# Nanobody substitutions against ribonuclease VapC

The target is the bacterial ribonuclease VapC.

Target sequence: MNLLDSSGWIEYFANGPNAGHFASVATATATLLVPTIVLHEVYRWAEREGGESAANRIMLAMQEGAVVVLDADLAIAAARLARRHKLPTADSIIYATAQSRGATVWTQDDDFEDLPGVRYFAKSPPGRPKM

Starting nanobody, numbered sequentially along the chain: DVQLVESGGGLVQAGGSLRLSCAASGFTFSYFEMYWGRQAPGKGREWVSSIQQWLLKTYYADSVKGRFTISRDNAKNTLYLQMNNLKPEDTALYYCARENYDVPGSWYWGQGTQVTVSS

A model of the two together, with the target as the first chain:
């Protein structure tokens, strides 16, 4: 099971330098978890960058994975992880979701870099691909 | 297998226009950023333009900004390049392309379509 956080989704949809790494997860929908907080964060980004039509297409693509709602047990687990690992609220929900399902988090967010169960890719400067 | 087939090239006078097409098959076209490149005789390959698959943002080399327009029709699996106000220095073999994510630094290319701009 895999979970792509908001930074990984954004890299994939913007076709950034690491998009190829995240494409393998984003397209393997049978093993893909999508927390509702990630839908929220990516929608805001997509609407800002490409307008409502692009944002809606992006939401349809993401929902090909298994959407995971934030229930009470998960919210409490996230709060404990936030304190233990000094994570921002959204990151703690993402990490708790992954932990609850035995999923690997795929990310460019360095808040996750040293945590177990994470595939971290450092951001690269944007540029034209060599042809 | 990935296939890209360019068309619409030809001989045109300076100041003229051409519209290039690229028919794509063997992959889900709407999932990929698409590119136009060109290669003039005796020169290296040059990136010309690209169009994102999700945000649909367009990007252009400085040498073609304001003259060329990239577009795509995902329903027809087709990439386009509208070229206006053509100059002799635009003379090149024009390729559409897609990155090969399975092999870093690798690309899928079409055979190209020749554009020749006469003075």
């Amino acid at each position: 099971m895999n979970l792509l956080d908001s930074s990984g989704w954004i890299e994939y949809f913007a076709n950034g330098p690491n998009a190829g790494h995240f494409a393998s997860v984003a397209t393997a929908t049978a093993t893909l978890l999508v927390p509702t907080i990630v839908l929220h964060e990516v929608y805001r980004w997509a609407e800002r960058e490409g307008g409502e039509s692009a944002a809606n297409r992006i939401m349809l693509a993401m929902q090909e994975g298994a959407v995971v709602v934030l229930d009470a047990d998960l919210a409490i687990a996230a709060a404990r992880l936030a304190r233990r690992h000094k994570l921002p609220t959204a990151d703690s929900i993402i990490y708790a979701t992954a932990q609850s399902r035995g999923a690997t988090v795929w990310t460019q967010d360095d808040d996750f870099e040293d945590l177990p169960g994470v595939r971290y890719f450092a951001k690269s400067p944007p540029g034209r691909p060599k042809m | 297998d990935v296939q890209l087939v360019e068309s619409g090239g030809g001989l045109v006078q300076a100041g003229g226009s051409l519209r290039l097409s690229c028919a794509a098959s063997g992959f889900t076209f709407s999932y990929f950023e698409m590119y136009w490149g060109r290669q003039a005789p005796g020169k290296g390959r040059e990136w010309v333009s690209s169009i994102q698959q999700w945000l649909l943002k367009t990007y252009y080399a400085d040498s073609v900004k304001g003259r060329f327009t990239i577009s795509r029709d995902n329903a027809k699996n087709t990439l386009y390049l509208q070229m206006n106000n053509l100059k002799p220095e635009d003379t090149a073999l024009y390729y559409c392309a897609r990155e090969n994510y399975d092999v870093p630094g690798s690309w899928y290319w079409g055979q190209g379509t020749q554009v020749t701009v006469s003075s």

All structures and binding changes here are computational predictions rather than measurements.

## L55W and L56T

In the binder's CDR2, Leu55 rests against target Trp45 and Glu49, while Leu56 only grazes target Arg57. Replacing them with tryptophan and threonine gives much lower predicted affinity than the start, which remains the working design. The variant has no reliable modelled pose. Tryptophan may be too bulky here, but the two substitutions cannot be judged separately.

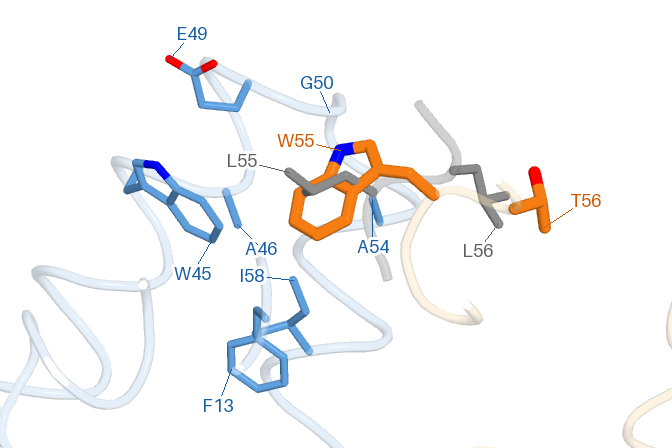
L55W and L56T near target Trp45 and Glu49, with old side chains gray, new ones orange and target residues blue. Each close-up shows one of several predicted models, with close polar atoms joined by dashes; the text goes by what most predictions agree on, which may be fewer bonds.

## L55W and K57H

The same tryptophan is paired with histidine in place of binder Lys57, which forms a salt bridge with target Glu49. This variant is far inferior by the score and cannot be placed with confidence. Suspicion falls on the shared L55W, although losing the lysine's charge could also matter.

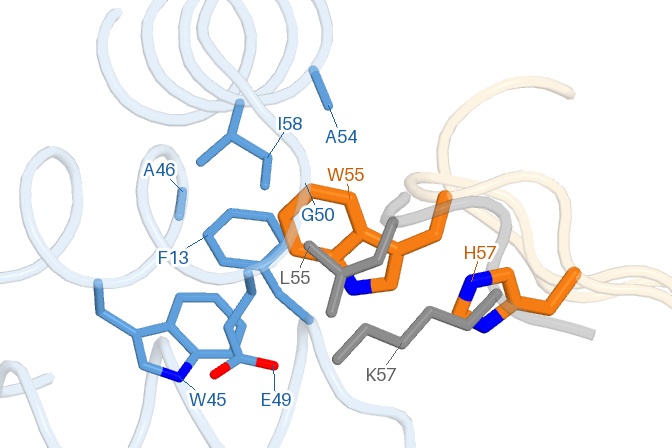
L55W and K57H beside target Trp45, Glu49 and Gly50.

## L55D

Aspartate alone replaces binder Leu55, the neighbour of target Trp45 and Glu49. The substitution is predicted to impair binding severely, and no dependable pose emerges. A short carboxylate probably gives up nonpolar packing on the target's tryptophan while repelling its glutamate.

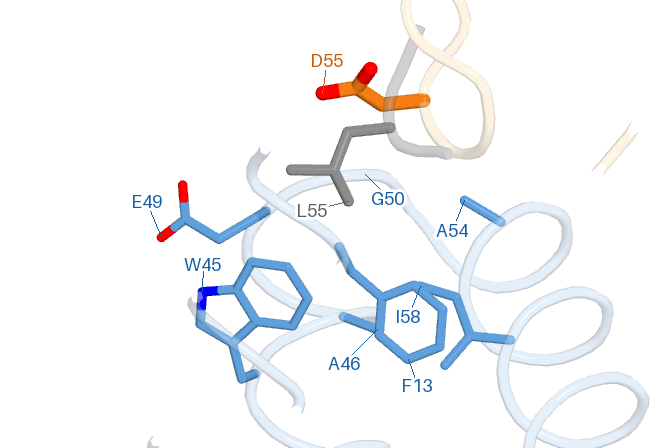
L55D with target Trp45, Glu49 and Ile58.

## Q52N

Binder Gln52, which hydrogen-bonds to the backbone of target Ala14, is shortened to asparagine. Predicted affinity is higher, and the variant becomes the working design. Asn52 bonds to the backbone of target Phe13 instead, and binder Trp47 gains contact with target Pro129. The shorter amide may let CDR2 sit more comfortably while still pairing with the main chain.

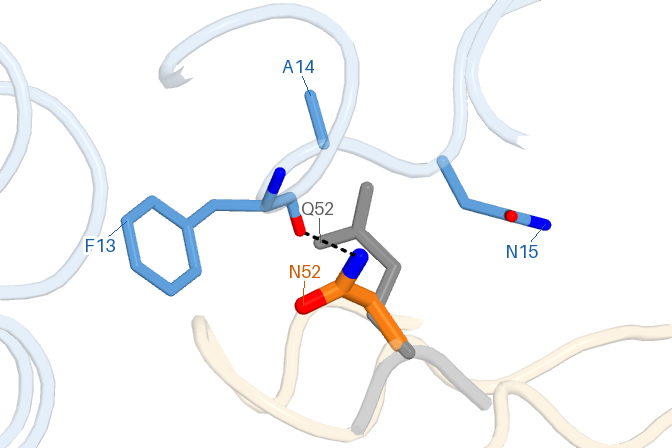
Q52N alongside target Phe13, Ala14 and Asn15.

## Q53L

Leucine replaces binder Gln53, which only brushes target Arg57. By the score the variant is inferior, so glutamine stays. Leu53 makes equally little contact. Binder Leu55 gains target Gly50, but binder Tyr101 loses its hydrogen bond to target Asn15 and its packing against Gly20 and Ala23. The cost seems indirect, perhaps a shift in how the nanobody sits.

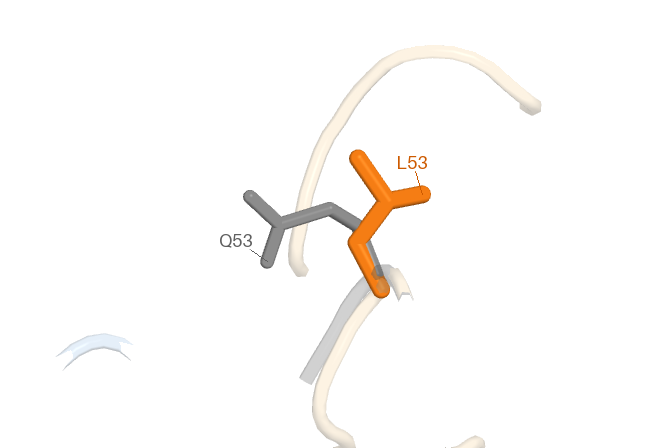
Q53L, with no target residue near enough to draw.

## W54Y and Y101R

Binder Trp54 lies against target Phe13, Ile58 and Ala61, with a backbone hydrogen bond to Arg57. In CDR3, Tyr101 bonds to target Asn15 and touches Gly20 and Ala23. With tyrosine and arginine in their respective places, the variant is superior by the score, and both substitutions are carried forward.

Tyr54 loses target Ala61, keeps the other contacts, and adds packing and a hydrogen bond with target Tyr12. Arg101 retains only target Ala23. Nearby, binder Leu56 settles against target Arg57, and binder Lys57 bonds to the backbone of target Glu49 as Leu55 leaves that residue. This variant alone cannot show which substitution helps.

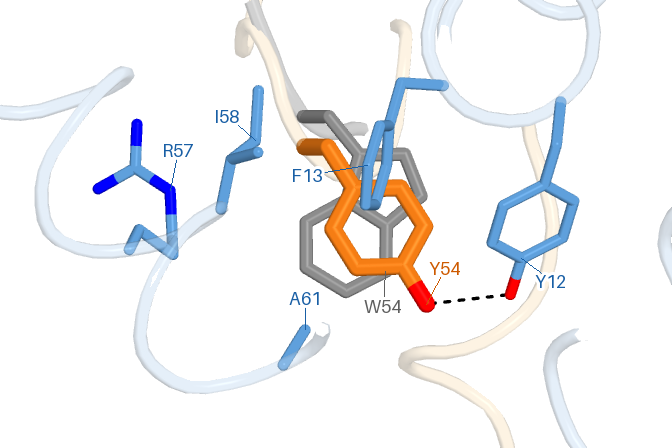
W54Y among target Tyr12, Phe13, Arg57 and Ile58.

## Y54W

Binder Tyr54, bonded to target Tyr12, reverts to tryptophan while Arg101 stays. Predicted affinity is essentially unchanged, and the working design keeps tyrosine. Trp54 trades target Tyr12 for Ala61. Binder Leu55 regains target Glu49, and binder Lys57 loses its bond to that residue's backbone. Either aromatic appears adequate, which suggests that Y101R supplies the preceding gain, though its contacts do not explain how.

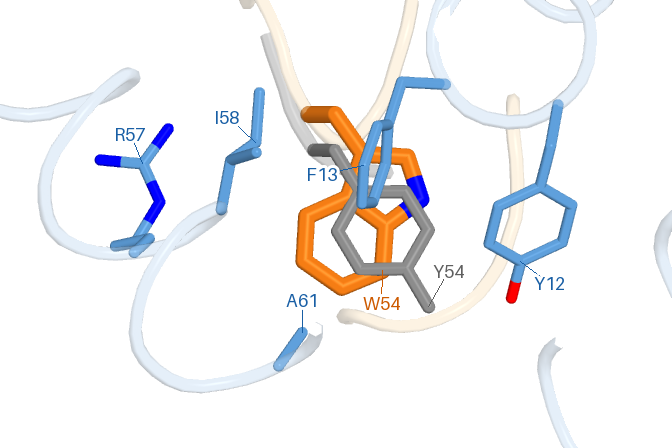
Y54W with target Tyr12, Phe13, Ile58 and Ala61.

## Y54I and W107Y

Isoleucine replaces binder Tyr54 beside target Tyr12, Phe13 and Ile58. Tyrosine replaces CDR3 Trp107, which lies along target Lys130 and Met131 and bonds to the Lys130 backbone. Together they are predicted to impair binding greatly, and neither is kept. Ile54 touches target Phe13, Arg57 and Ile58 but misses Tyr12, while Tyr107 merely skims target Pro129 and Lys130. Reduced coverage at either site, or both, could be responsible.

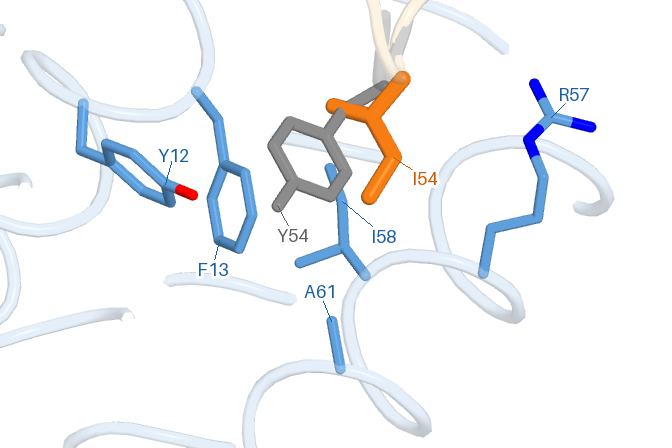
Y54I near target Tyr12, Phe13, Arg57 and Ile58.

## Y31K

In CDR1, Tyr31 leans on target Thr27. Lysine here scores about level with the working design and is not adopted. It forms a salt bridge with target Glu64, and binder Trp47 gains target Arg128, but binder Lys57 loses its bond to the backbone of target Glu49. These changes may cancel, and an exposed salt bridge often adds little.

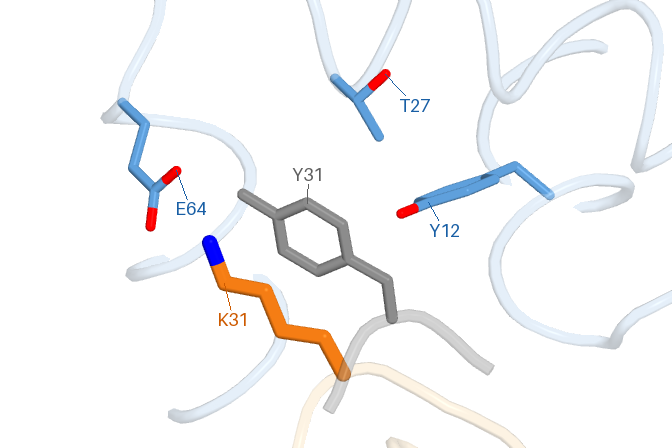
Y31K with target Tyr12, Thr27 and Glu64.

## N52K

Lysine takes the place of binder Asn52, the partner of the target Phe13 backbone. Predicted affinity is far lower, so asparagine remains. The pose is uncertain, but a long, charged side chain plausibly fits poorly where even glutamine trails asparagine.

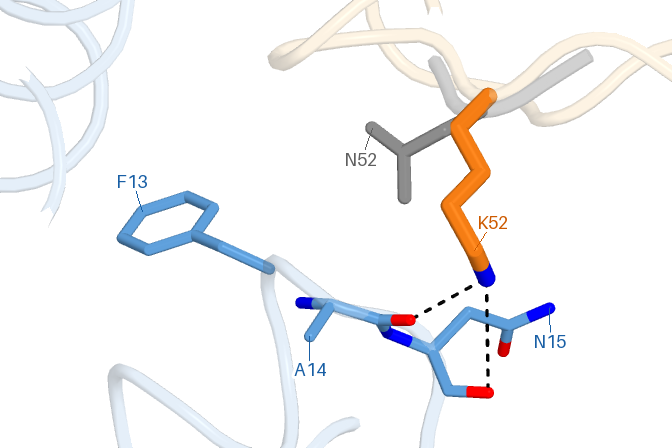
N52K next to target Phe13, Ala14 and Asn15.

## L55E

Binder Leu55, now resting on target Trp45, becomes glutamate. The result is markedly inferior by the score and is set aside, with no trustworthy pose. Glutamate's extra length does not rescue the acid, consistent with a nonpolar site next to the negative charge of target Glu49.

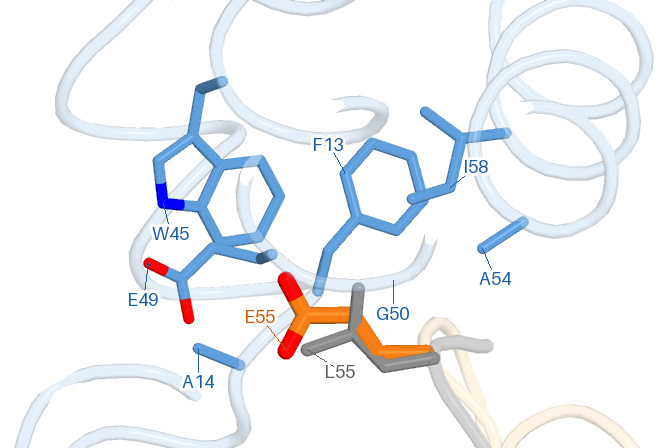
L55E laid onto the earlier design's pose, near target Trp45, Glu49 and Ile58.

## N52W

Tryptophan replaces binder Asn52, removing the amide that bonds to the target Phe13 backbone. The model predicts heavily impaired binding, and the working design stands. No convincing complex forms, possibly because the large ring has no room so near the target's main chain.

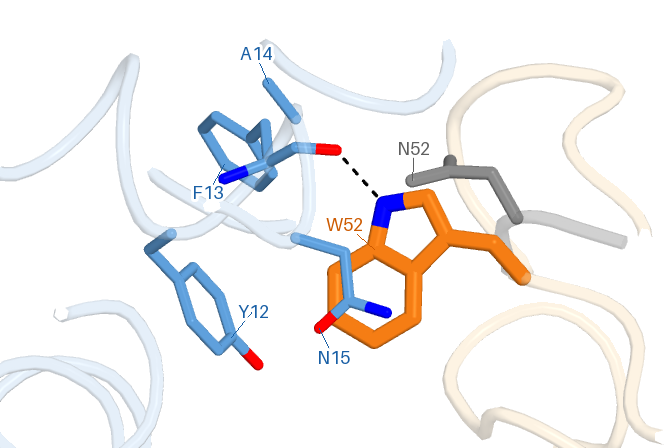
N52W beside target Tyr12, Phe13, Ala14 and Asn15.

## Q53P

Binder Gln53, which has no consistent target contact in the working design, becomes proline. This is predicted to improve binding and is carried forward. Pro53 also lacks a steady contact, but binder Glu33 regains a hydrogen bond to target Asn15. Proline restricts the backbone, so it may hold CDR2 in a useful shape in a way that glutamine and leucine cannot.

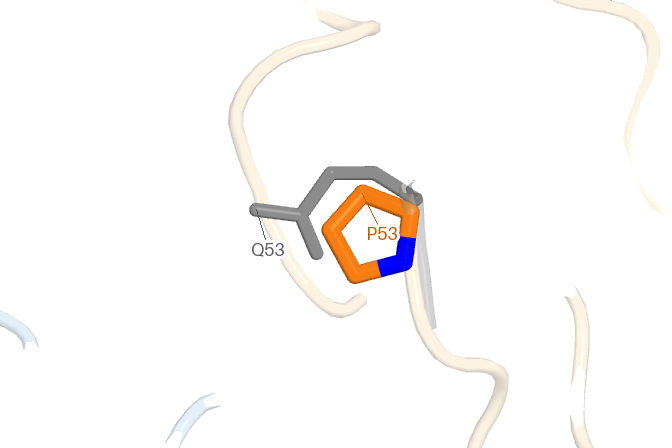
Q53P, with no target residue within drawing distance.

## W107V

Binder Trp107 spans target Pro129, Lys130 and Met131 and bonds to the Lys130 backbone. With valine there, predicted affinity is much lower, and tryptophan is retained. Val107 reaches only target Met131, and a new bond from binder Glu99 to target Asn15 does not compensate. The target's tail probably needs the indole's broad face and hydrogen-bond donor.

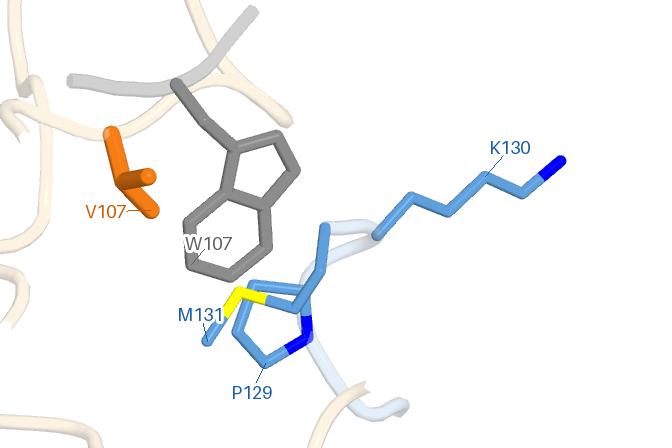
W107V against target Pro129, Lys130 and Met131.

## N52D

Aspartate replaces binder Asn52 at the target Phe13 backbone, changing charge with little change in size. The score rates this variant far inferior, and it is dropped. Its pose is unresolved, but size alone seems insufficient: aspartate cannot donate a hydrogen bond to a backbone carbonyl, and its charge is costly to bury.

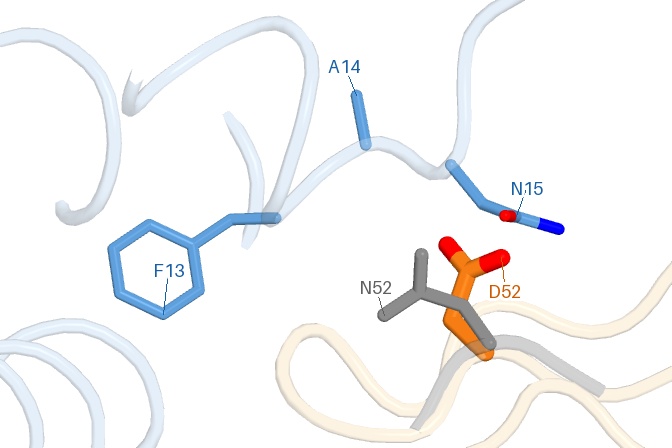
N52D near target Phe13, Ala14 and Asn15.

## Y54R

Arginine replaces binder Tyr54, which nestles among target Tyr12, Phe13 and Ile58. Predicted affinity is sharply lower, so tyrosine stays. The model finds no reliable arrangement. A flexible cation likely suits this largely nonpolar patch less than either aromatic, particularly beside target Arg57.

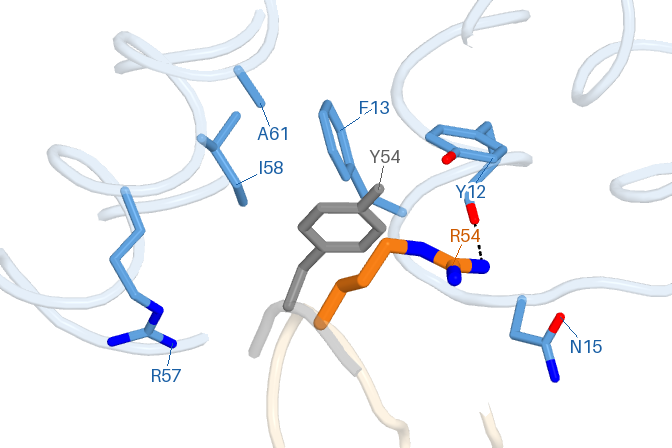
Y54R among target Tyr12, Phe13, Arg57 and Ile58.

## Q52N, Q53P, W54Y and Y101R together

The best design overall carries these four substitutions. It is far superior to the start by the score, and its interface is predicted with confidence.

Final sequence: DVQLVESGGGLVQAGGSLRLSCAASGFTFSYFEMYWGRQAPGKGREWVSSINPYLLKTYYADSVKGRFTISRDNAKNTLYLQMNNLKPEDTALYYCARENRDVPGSWYWGQGTQVTVSS

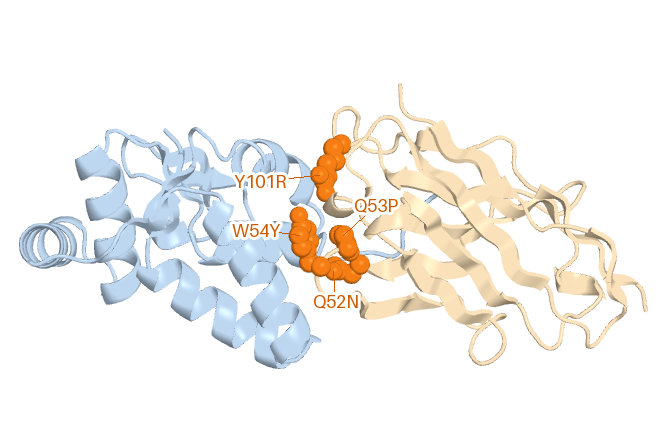
The whole final complex, with the target pale blue, the binder pale orange and side chains that differ from the start as orange spheres.

The predictions favor an interface carried by CDR2 and binder Trp107. In CDR2 they prefer a small neutral amide at 52 for the target Phe13 backbone, proline at 53, and tyrosine or tryptophan at 54 against target Phe13 and Ile58. Binder Leu55 suits target Trp45, and binder Lys57 pairs with target Glu49, though its contribution is never isolated. In CDR3, they favor tryptophan at 107 across target Pro129 to Met131 and, by inference, arginine at 101 near target Gly20 and Ala23. Binder position 31 accepts tyrosine or lysine.

On the binder, the predictions argue against charge or bulk at 52, leucine at 53, arginine at 54, acids and probably tryptophan at 55, and a small side chain at 107.